The target is a response regulatory domain-containing protein from unclassified Betaproteobacteria.

Target sequence: MATNILVVDDNPDLGLTLKLALELEGYAAEIATTGTEALARQRQNPAHVVITDIFMPDSDGFELIGTVKREFPATRIIVMSGGGQKLKRDYLSSAELMGVDATLQKPFEIGDLLKVLKSF

Starting minibinder sequence: SENEKYRAILKFLAQFLLHYAEKTSDERAEEAAEEVEREIESSEVTKDSLRSAISIAFLFLLMASQ

Predicted starting complex, target first:
Amino acid sequence: MATNILVVDDNPDLGLTLKLALELEGYAAEIATTGTEALARQRQNPAHVVITDIFMPDSDGFELIGTVKREFPATRIIVMSGGGQKLKRDYLSSAELMGVDATLQKPFEIGDLLKVLKSF
Amino acid sequence: SENEKYRAILKFLAQFLLHYAEKTSDERAEEAAEEVEREIESSEVTKDSLRSAISIAFLFLLMASQ
Repeated sequence: MATNILVVDDNPDLGLTLKLALELEGYAAEIATTGTEALARQRQNPAHVVITDIFMPDSDGFELIGTVKREFPATRIIVMSGGGQKLKRDYLSSAELMGVDATLQKPFEIGDLLKVLKSF
Repeated sequence: SENEKYRAILKFLAQFLLHYAEKTSDERAEEAAEEVEREIESSEVTKDSLRSAISIAFLFLLMASQ
């Protein structure tokens, strides 16, 4: 019973590194680099957990979160957040209001992510 | 084989760390790349070696995306 995870980030090296880390710990992981690709993958094979960045240049991360929560209410959502101090405050508040399951502020260690995953 | 898979992953991580070190002149990334390269040459690649290499590379990837 491997937990399957969808990692959404526009940096393919970061996505691949996360996939490798998660698979080493026994999770099944797939990567999407846009919100459109993420939704297509989620609809084809719903993940137990979606890990997504909010700030993707070609996609609205908040729209992805809203759609996943509406269409897949059992899917857990972890948001990765970075950026300026004022922008971080506004985006964290918005993500929390949408009811995401956890937020991780960049930079974070793989161990921090693994602790969140184990808490589910 | 699992050893071959682990070596391929270590090669990827070492190449990333070397590229990052060249772009940033970061001595810690260069030292990490050398450590990963030593593991590639070892007769036995362990899961713990892979975890360490992934953790270091991930940290530099997150810092690079700031």

Every structure and binding outcome here is a computer prediction, and none comes from an experiment.

## Mutant 1

We begin with N3Q, which outperforms the starting design in silico and becomes the parent, the design to beat. Neither Asn3 nor Gln3, in the binder's first helix, keeps a lasting contact with the target, so the interface offers no explanation.

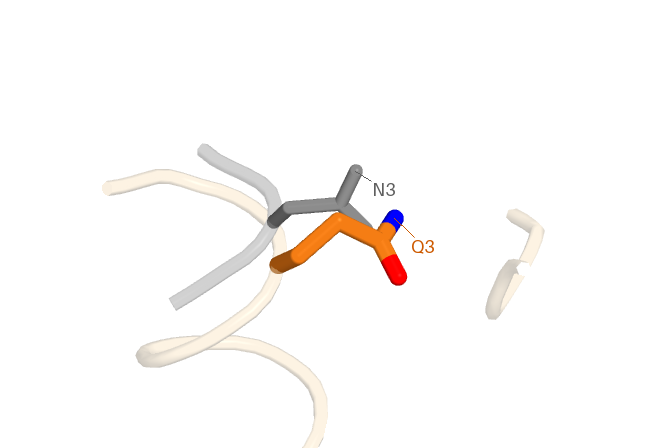
N3Q, with the old side chain gray and the new one orange; target residues, blue in other close-ups, are too distant to appear. Each close-up shows one of several predicted models, with close polar atoms joined by dashes; the text follows the consensus of the predictions, so the two can differ.

## Mutant 2

F12I+L61M is predicted to be damaging, so we keep the parent. In helix 1, Phe12 covers the target's Leu16 and Leu20, while Ile12 only grazes Leu16. In helix 3, Met61 retains target Asp13 and Thr17 but loses Leu14. Binder Arg51 gains target Leu24, but binder Ser65 loses its hydrogen bond to target Lys106. Either substitution could be responsible.

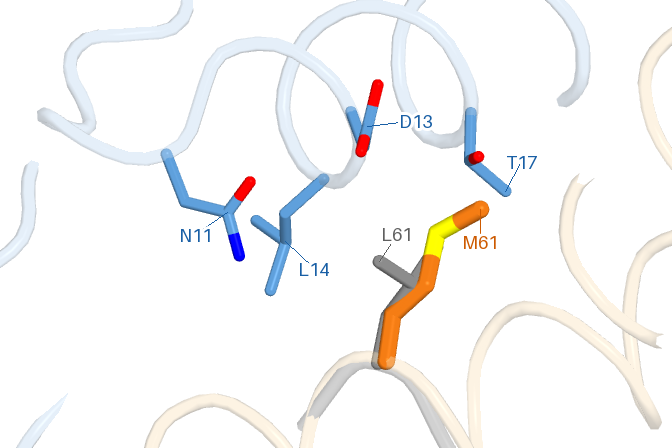
L61M beside target Asn11, Asp13, Leu14 and Thr17.

## Mutant 3

The predicted effect of Q66L is neutral, and the parent stays. Gln66, at the binder's tip, has no settled partner, whereas leucine reaches the target's Gly82, Gly83, Lys106 and Pro107. Notice that touching more of the target need not improve a design.

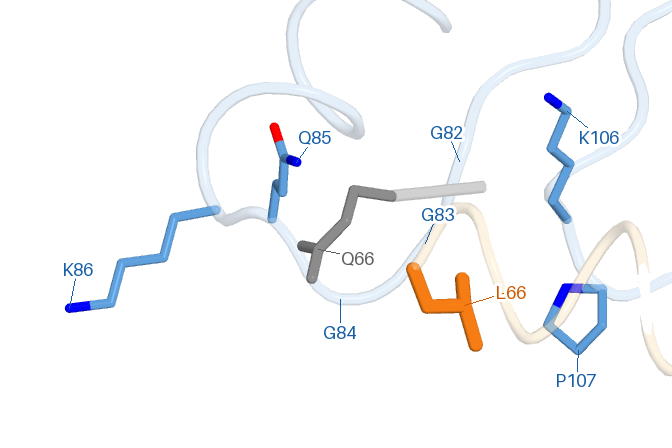
Q66L near target Gly82, Gly83, Lys106 and Pro107.

## Mutant 4

F12A underperforms in silico and is dropped. Trimming the ring to a methyl group removes this position's contacts with target Leu16 and Leu20, probably leaving hydrophobic surface uncovered.

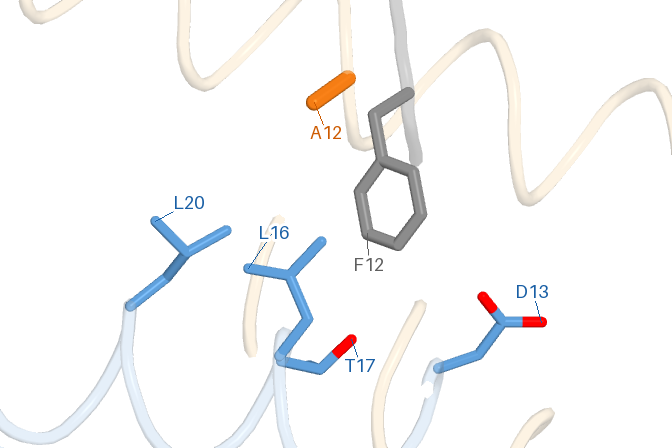
F12A with target Asp13, Leu16, Thr17 and Leu20.

## Mutant 5

With L50G we expect a much weaker binder, so Leu50 stays. This helix 3 leucine rests against target Leu24, and the glycine mutant cannot be placed reliably on the target. Glycine removes the side chain and tends to loosen helices, and either effect could matter.

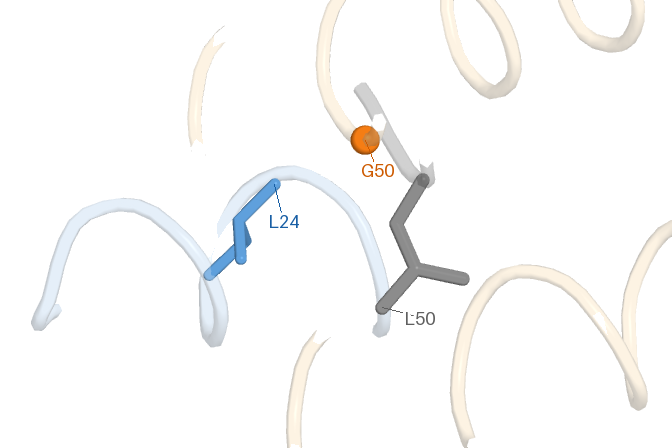
L50G next to target Leu24.

## Mutant 6

I54L is predicted to be advantageous and joins the parent. Both isomers, in helix 3, meet the target's Leu20 and Ala21, and binder Phe58 actually loses its contact with target Thr17. Leucine may suit the helix or the local shape better, though the contacts themselves reveal no gain.

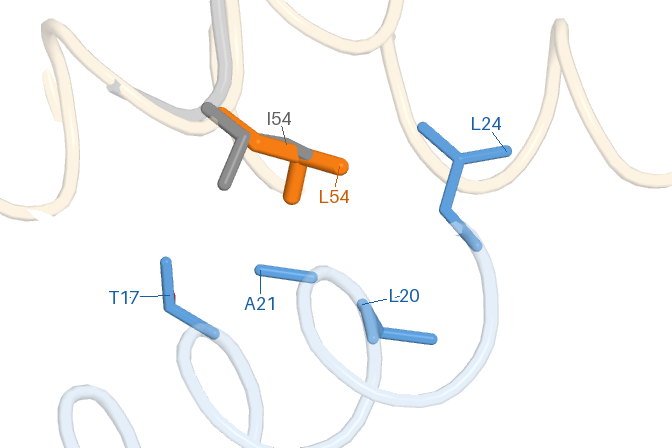
I54L facing target Thr17, Leu20, Ala21 and Leu24.

## Mutant 7

For L54F+M63A the predicted effect is negative, and neither substitution is kept. Phe54 adds target Thr17, Leu24 and Ile110 to leucine's partners. Further along helix 3, Ala63 gives up methionine's contact with target Pro107, and binder Gln66 loses a hydrogen bond to the backbone of target Lys106. The ring may crowd the site, or those losses may dominate; we cannot separate them.

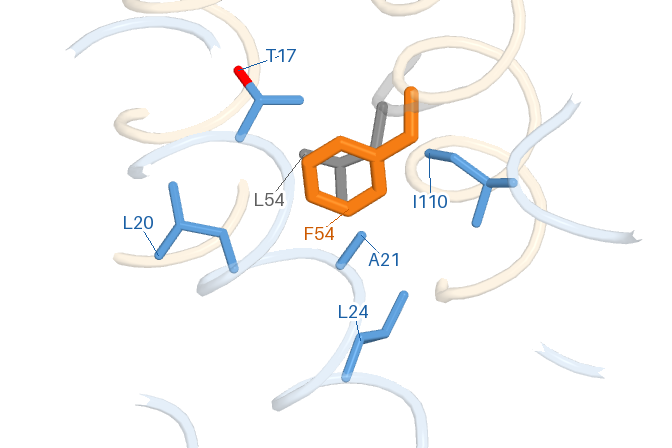
L54F among target Thr17, Leu20, Ala21, Leu24 and Ile110.

## Mutant 8

F12I+L59T outperforms the parent in silico, and both substitutions go forward. Phe12, here lying against target Asp13 and Leu16, gives way to an isoleucine that just brushes Leu16, while binder Phe16 takes up both partners. Position 59, in helix 3, makes no persistent contact before or after. Phe16 may compensate for the missing ring, but we cannot credit either substitution alone.

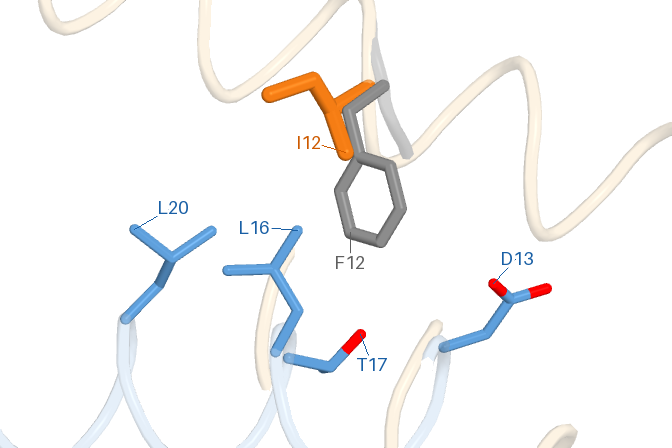
F12I opposite target Asp13, Leu16, Thr17 and Leu20.

## Mutant 9

F58S+L62A is predicted to be severely damaging and is discarded. In helix 3, Phe58 nestles among target Leu14, Leu18, Phe108, Glu109 and Ile110; serine keeps only Ile110. Ala62 retains leucine's contacts with target Leu14, Lys106 and Pro107 but loses Phe108. Despite new contacts elsewhere, shrinking both side chains probably hollows out the hydrophobic center of the interface.

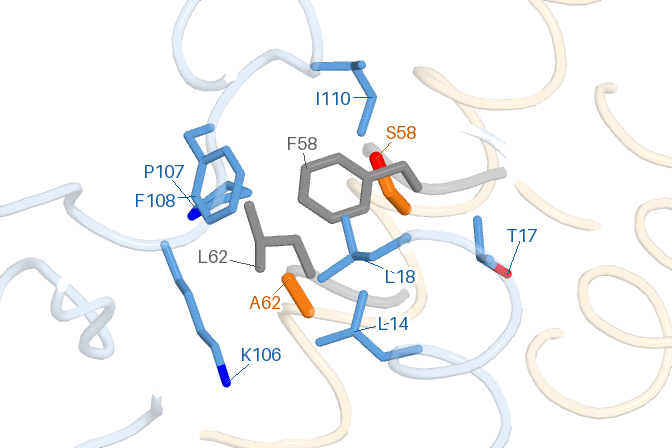
F58S+L62A with target Leu14, Leu18, Lys106, Pro107, Phe108 and Ile110.

## Mutant 10

What about F58S alone? It is predicted to be tolerated, with no gain, so the parent stands. Serine again reaches only target Ile110, while binder Met63 and Ser65 settle against target Pro107 and Lys106, perhaps compensating. This points to L62A as the costly addition in the previous mutant, at least once the ring at 58 is gone.

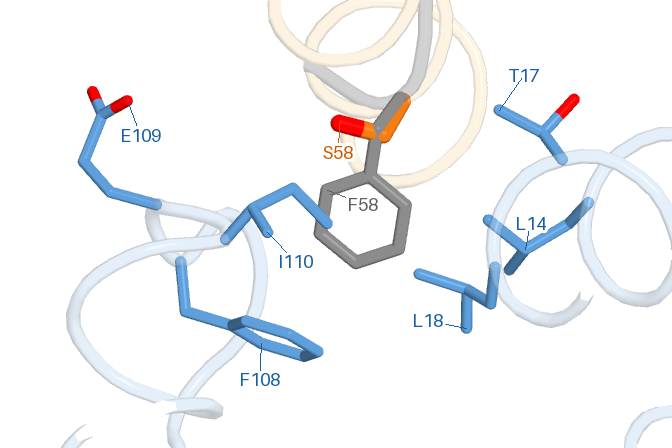
F58S beside target Leu14, Leu18, Phe108, Glu109 and Ile110.

## Mutant 11

S55Q is expected to be a stronger binder and becomes the parent. Ser55, in helix 3, scarcely reaches target Ile110. Glutamine lies along target Glu109 and hydrogen-bonds to the backbone of Ile110, and elsewhere binder Tyr6 picks up target Leu24. The longer side chain plausibly delivers a polar group to backbone that serine cannot engage.

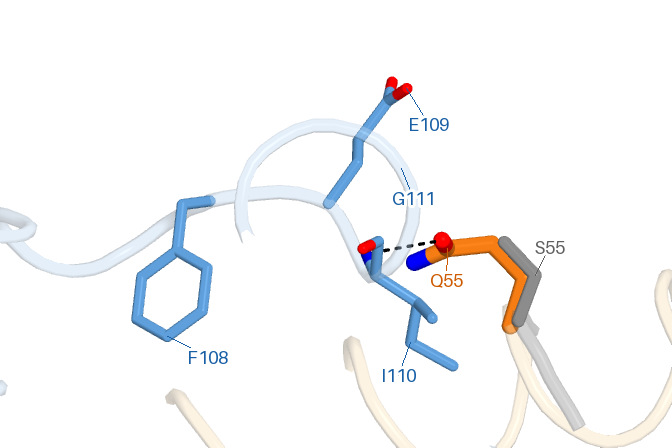
S55Q near target Phe108, Glu109, Ile110 and Gly111.

## Mutant 12

Q55H underperforms badly in silico, so we retain glutamine. Histidine touches target Ile110 but loses both the backbone hydrogen bond and the Glu109 contact, and binder Tyr6 lets go of target Leu24. Histidine can form hydrogen bonds, but its rigid ring probably cannot reproduce glutamine's geometry.

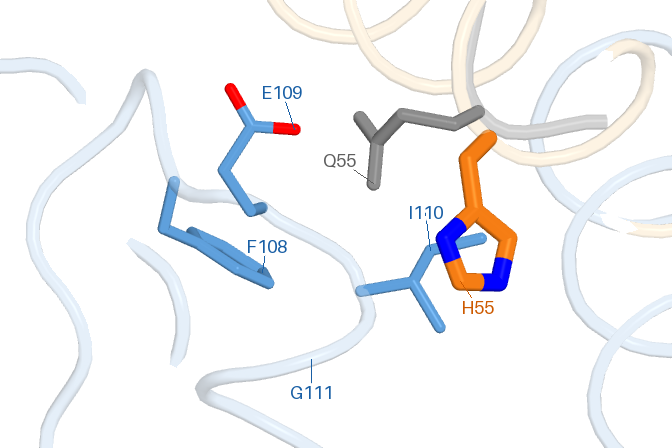
Q55H with target Phe108, Glu109, Ile110 and Gly111.

## Mutant 13

L50V performs on a par with the parent in silico and is not adopted. Valine preserves the contact with target Leu24, and binder Ile12 now meets target Leu20. Taken with the glycine result, this suggests that a modest hydrophobic side chain is enough here.

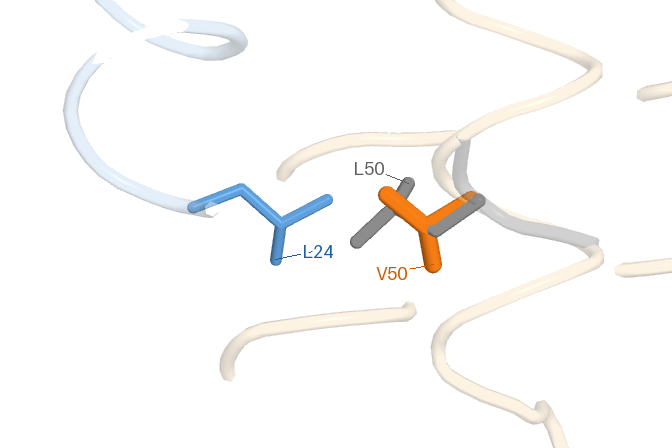
L50V alongside target Leu24.

## Mutant 14

For F58M the predicted effect is neutral, leaving the parent unchanged. Methionine keeps the ring's target partners except Leu14, and binder Met63 gains target Pro107. A flexible hydrophobic chain seems an adequate stand-in.

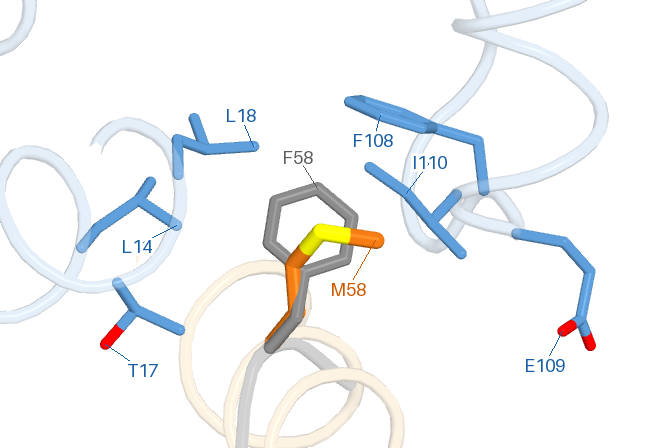
F58M among target Leu14, Leu18, Phe108, Glu109 and Ile110.

## Mutant 15

F58Y is expected to be a far weaker binder and is set aside. Tyrosine keeps phenylalanine's target partners except Glu109, but binder Leu62 loses target Phe108, and binder Ser65 loses its hydrogen bond to target Lys106. Since serine is tolerated, polarity alone is an unlikely cause. More probably, a hydroxyl at the end of a rigid ring fits poorly and disturbs neighboring contacts.

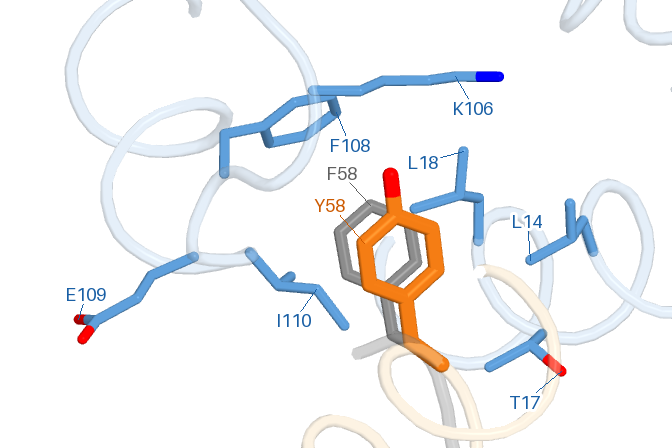
F58Y with target Leu14, Leu18, Lys106, Phe108 and Ile110.

## Mutant 16

K47Y+L54R is predicted to be highly damaging, and the parent stays. In helix 3, Lys47 normally leans on target Leu24, and Leu54 on target Leu20 and Ala21. The mutant has no dependable bound arrangement to inspect. Forcing arginine's charge onto that nonpolar patch is a plausible cause, though Tyr47 may contribute.

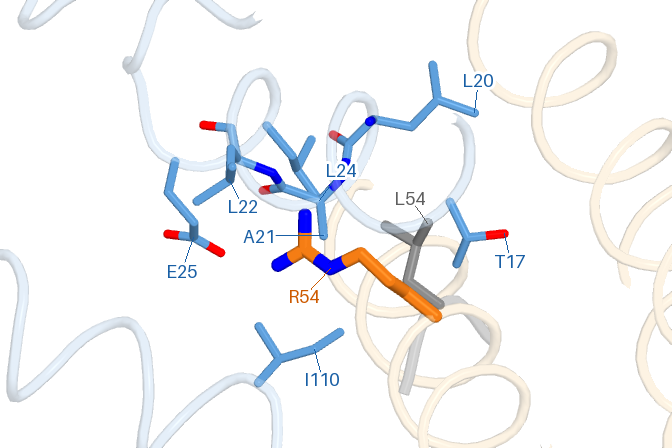
L54R, superimposed on the parent's pose, near target Thr17, Leu20, Ala21, Leu24 and Glu25.

## Mutant 17

The predicted effect of S65L is negative, so serine remains. Near the end of helix 3, Ser65 hydrogen-bonds to target Lys106. Leucine's side chain cannot, and touches target Asn11 instead, apparently a poor trade at this polar edge.

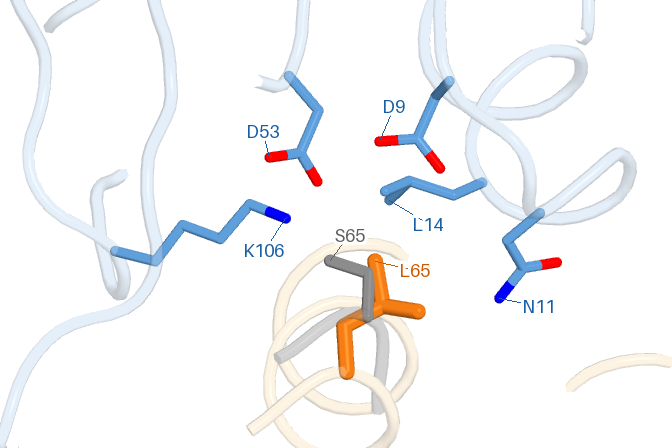
S65L near target Asp9, Asn11, Asp53 and Lys106.

## Mutant 18

F16L is predicted to be tolerated but brings no advantage, and we keep Phe16. In helix 1, leucine holds on to target Asp13 while losing target Leu16, so the ring's full reach appears dispensable.

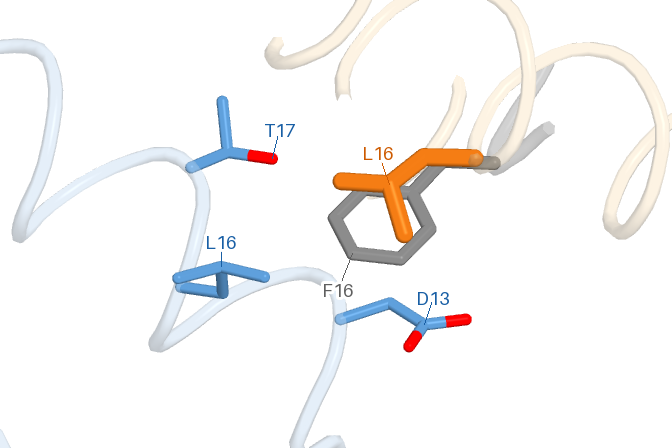
F16L facing target Asp13, Leu16 and Thr17.

## Mutant 19

K47N+F58Y underperforms by a wide margin in silico and is rejected. Its placement is too uncertain to say what becomes of Lys47's contact with target Leu24, or Phe58's contacts around target Leu18 and Phe108. F58Y alone is very damaging in the predictions and could account for this, leaving the role of Asn47 unknown.

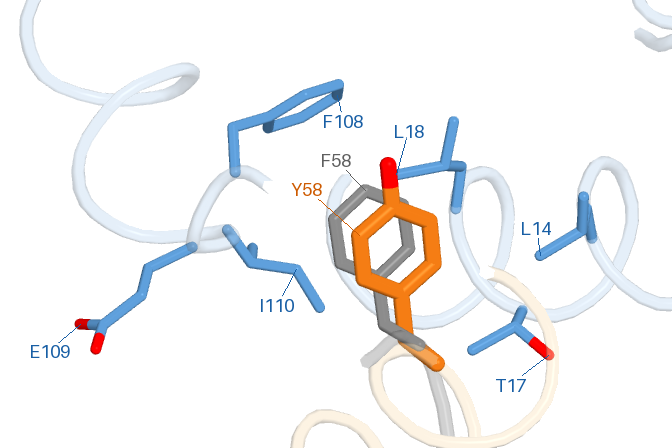
F58Y beside target Leu14, Leu18, Phe108, Glu109 and Ile110.

## What the predictions favor

Our best design carries N3Q+F12I+I54L+S55Q+L59T. Its interface is modelled with confidence, and it is expected to be a much stronger binder than the starting design.

Final sequence: SEQEKYRAILKILAQFLLHYAEKTSDERAEEAAEEVEREIESSEVTKDSLRSALQIAFTFLLMASQ

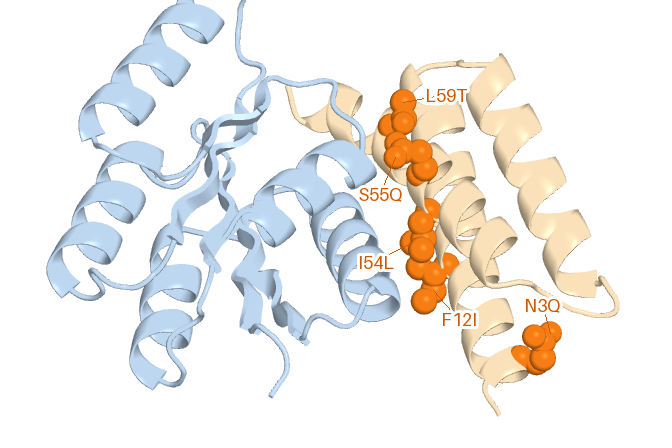
The final complex, with the target pale blue, the binder pale orange and the side chains that differ from the start as orange spheres.

So what does this target want? The predictions favor a largely hydrophobic face on binder helix 3, set against the target helix bearing Leu14 through Leu24 and the stretch from Lys106 to Ile110. On the binder, that means leucine or valine at 50, leucine at 54, and probably a substantial hydrophobic side chain such as leucine at 62. Position 58, for all its contacts, accepts phenylalanine, methionine or even serine. Helix 1 adds cover near target Leu16 and Leu20, with phenylalanine or leucine serving at binder position 16.

Around that face, the predictions favor well-placed polar groups: binder Gln55 for the backbone of target Ile110, and binder Ser65 for target Lys106. Binder Arg51 forms a salt bridge with target Glu25 in both the starting and final designs, though no mutant tests its value.

The binder substitutions to avoid are glycine at 50, histidine at 55, tyrosine at 58 and shrinking 58 and 62 together, followed by alanine at 12 and leucine at 65. Arginine and phenylalanine at 54 are also suspect, although we see each only alongside another substitution.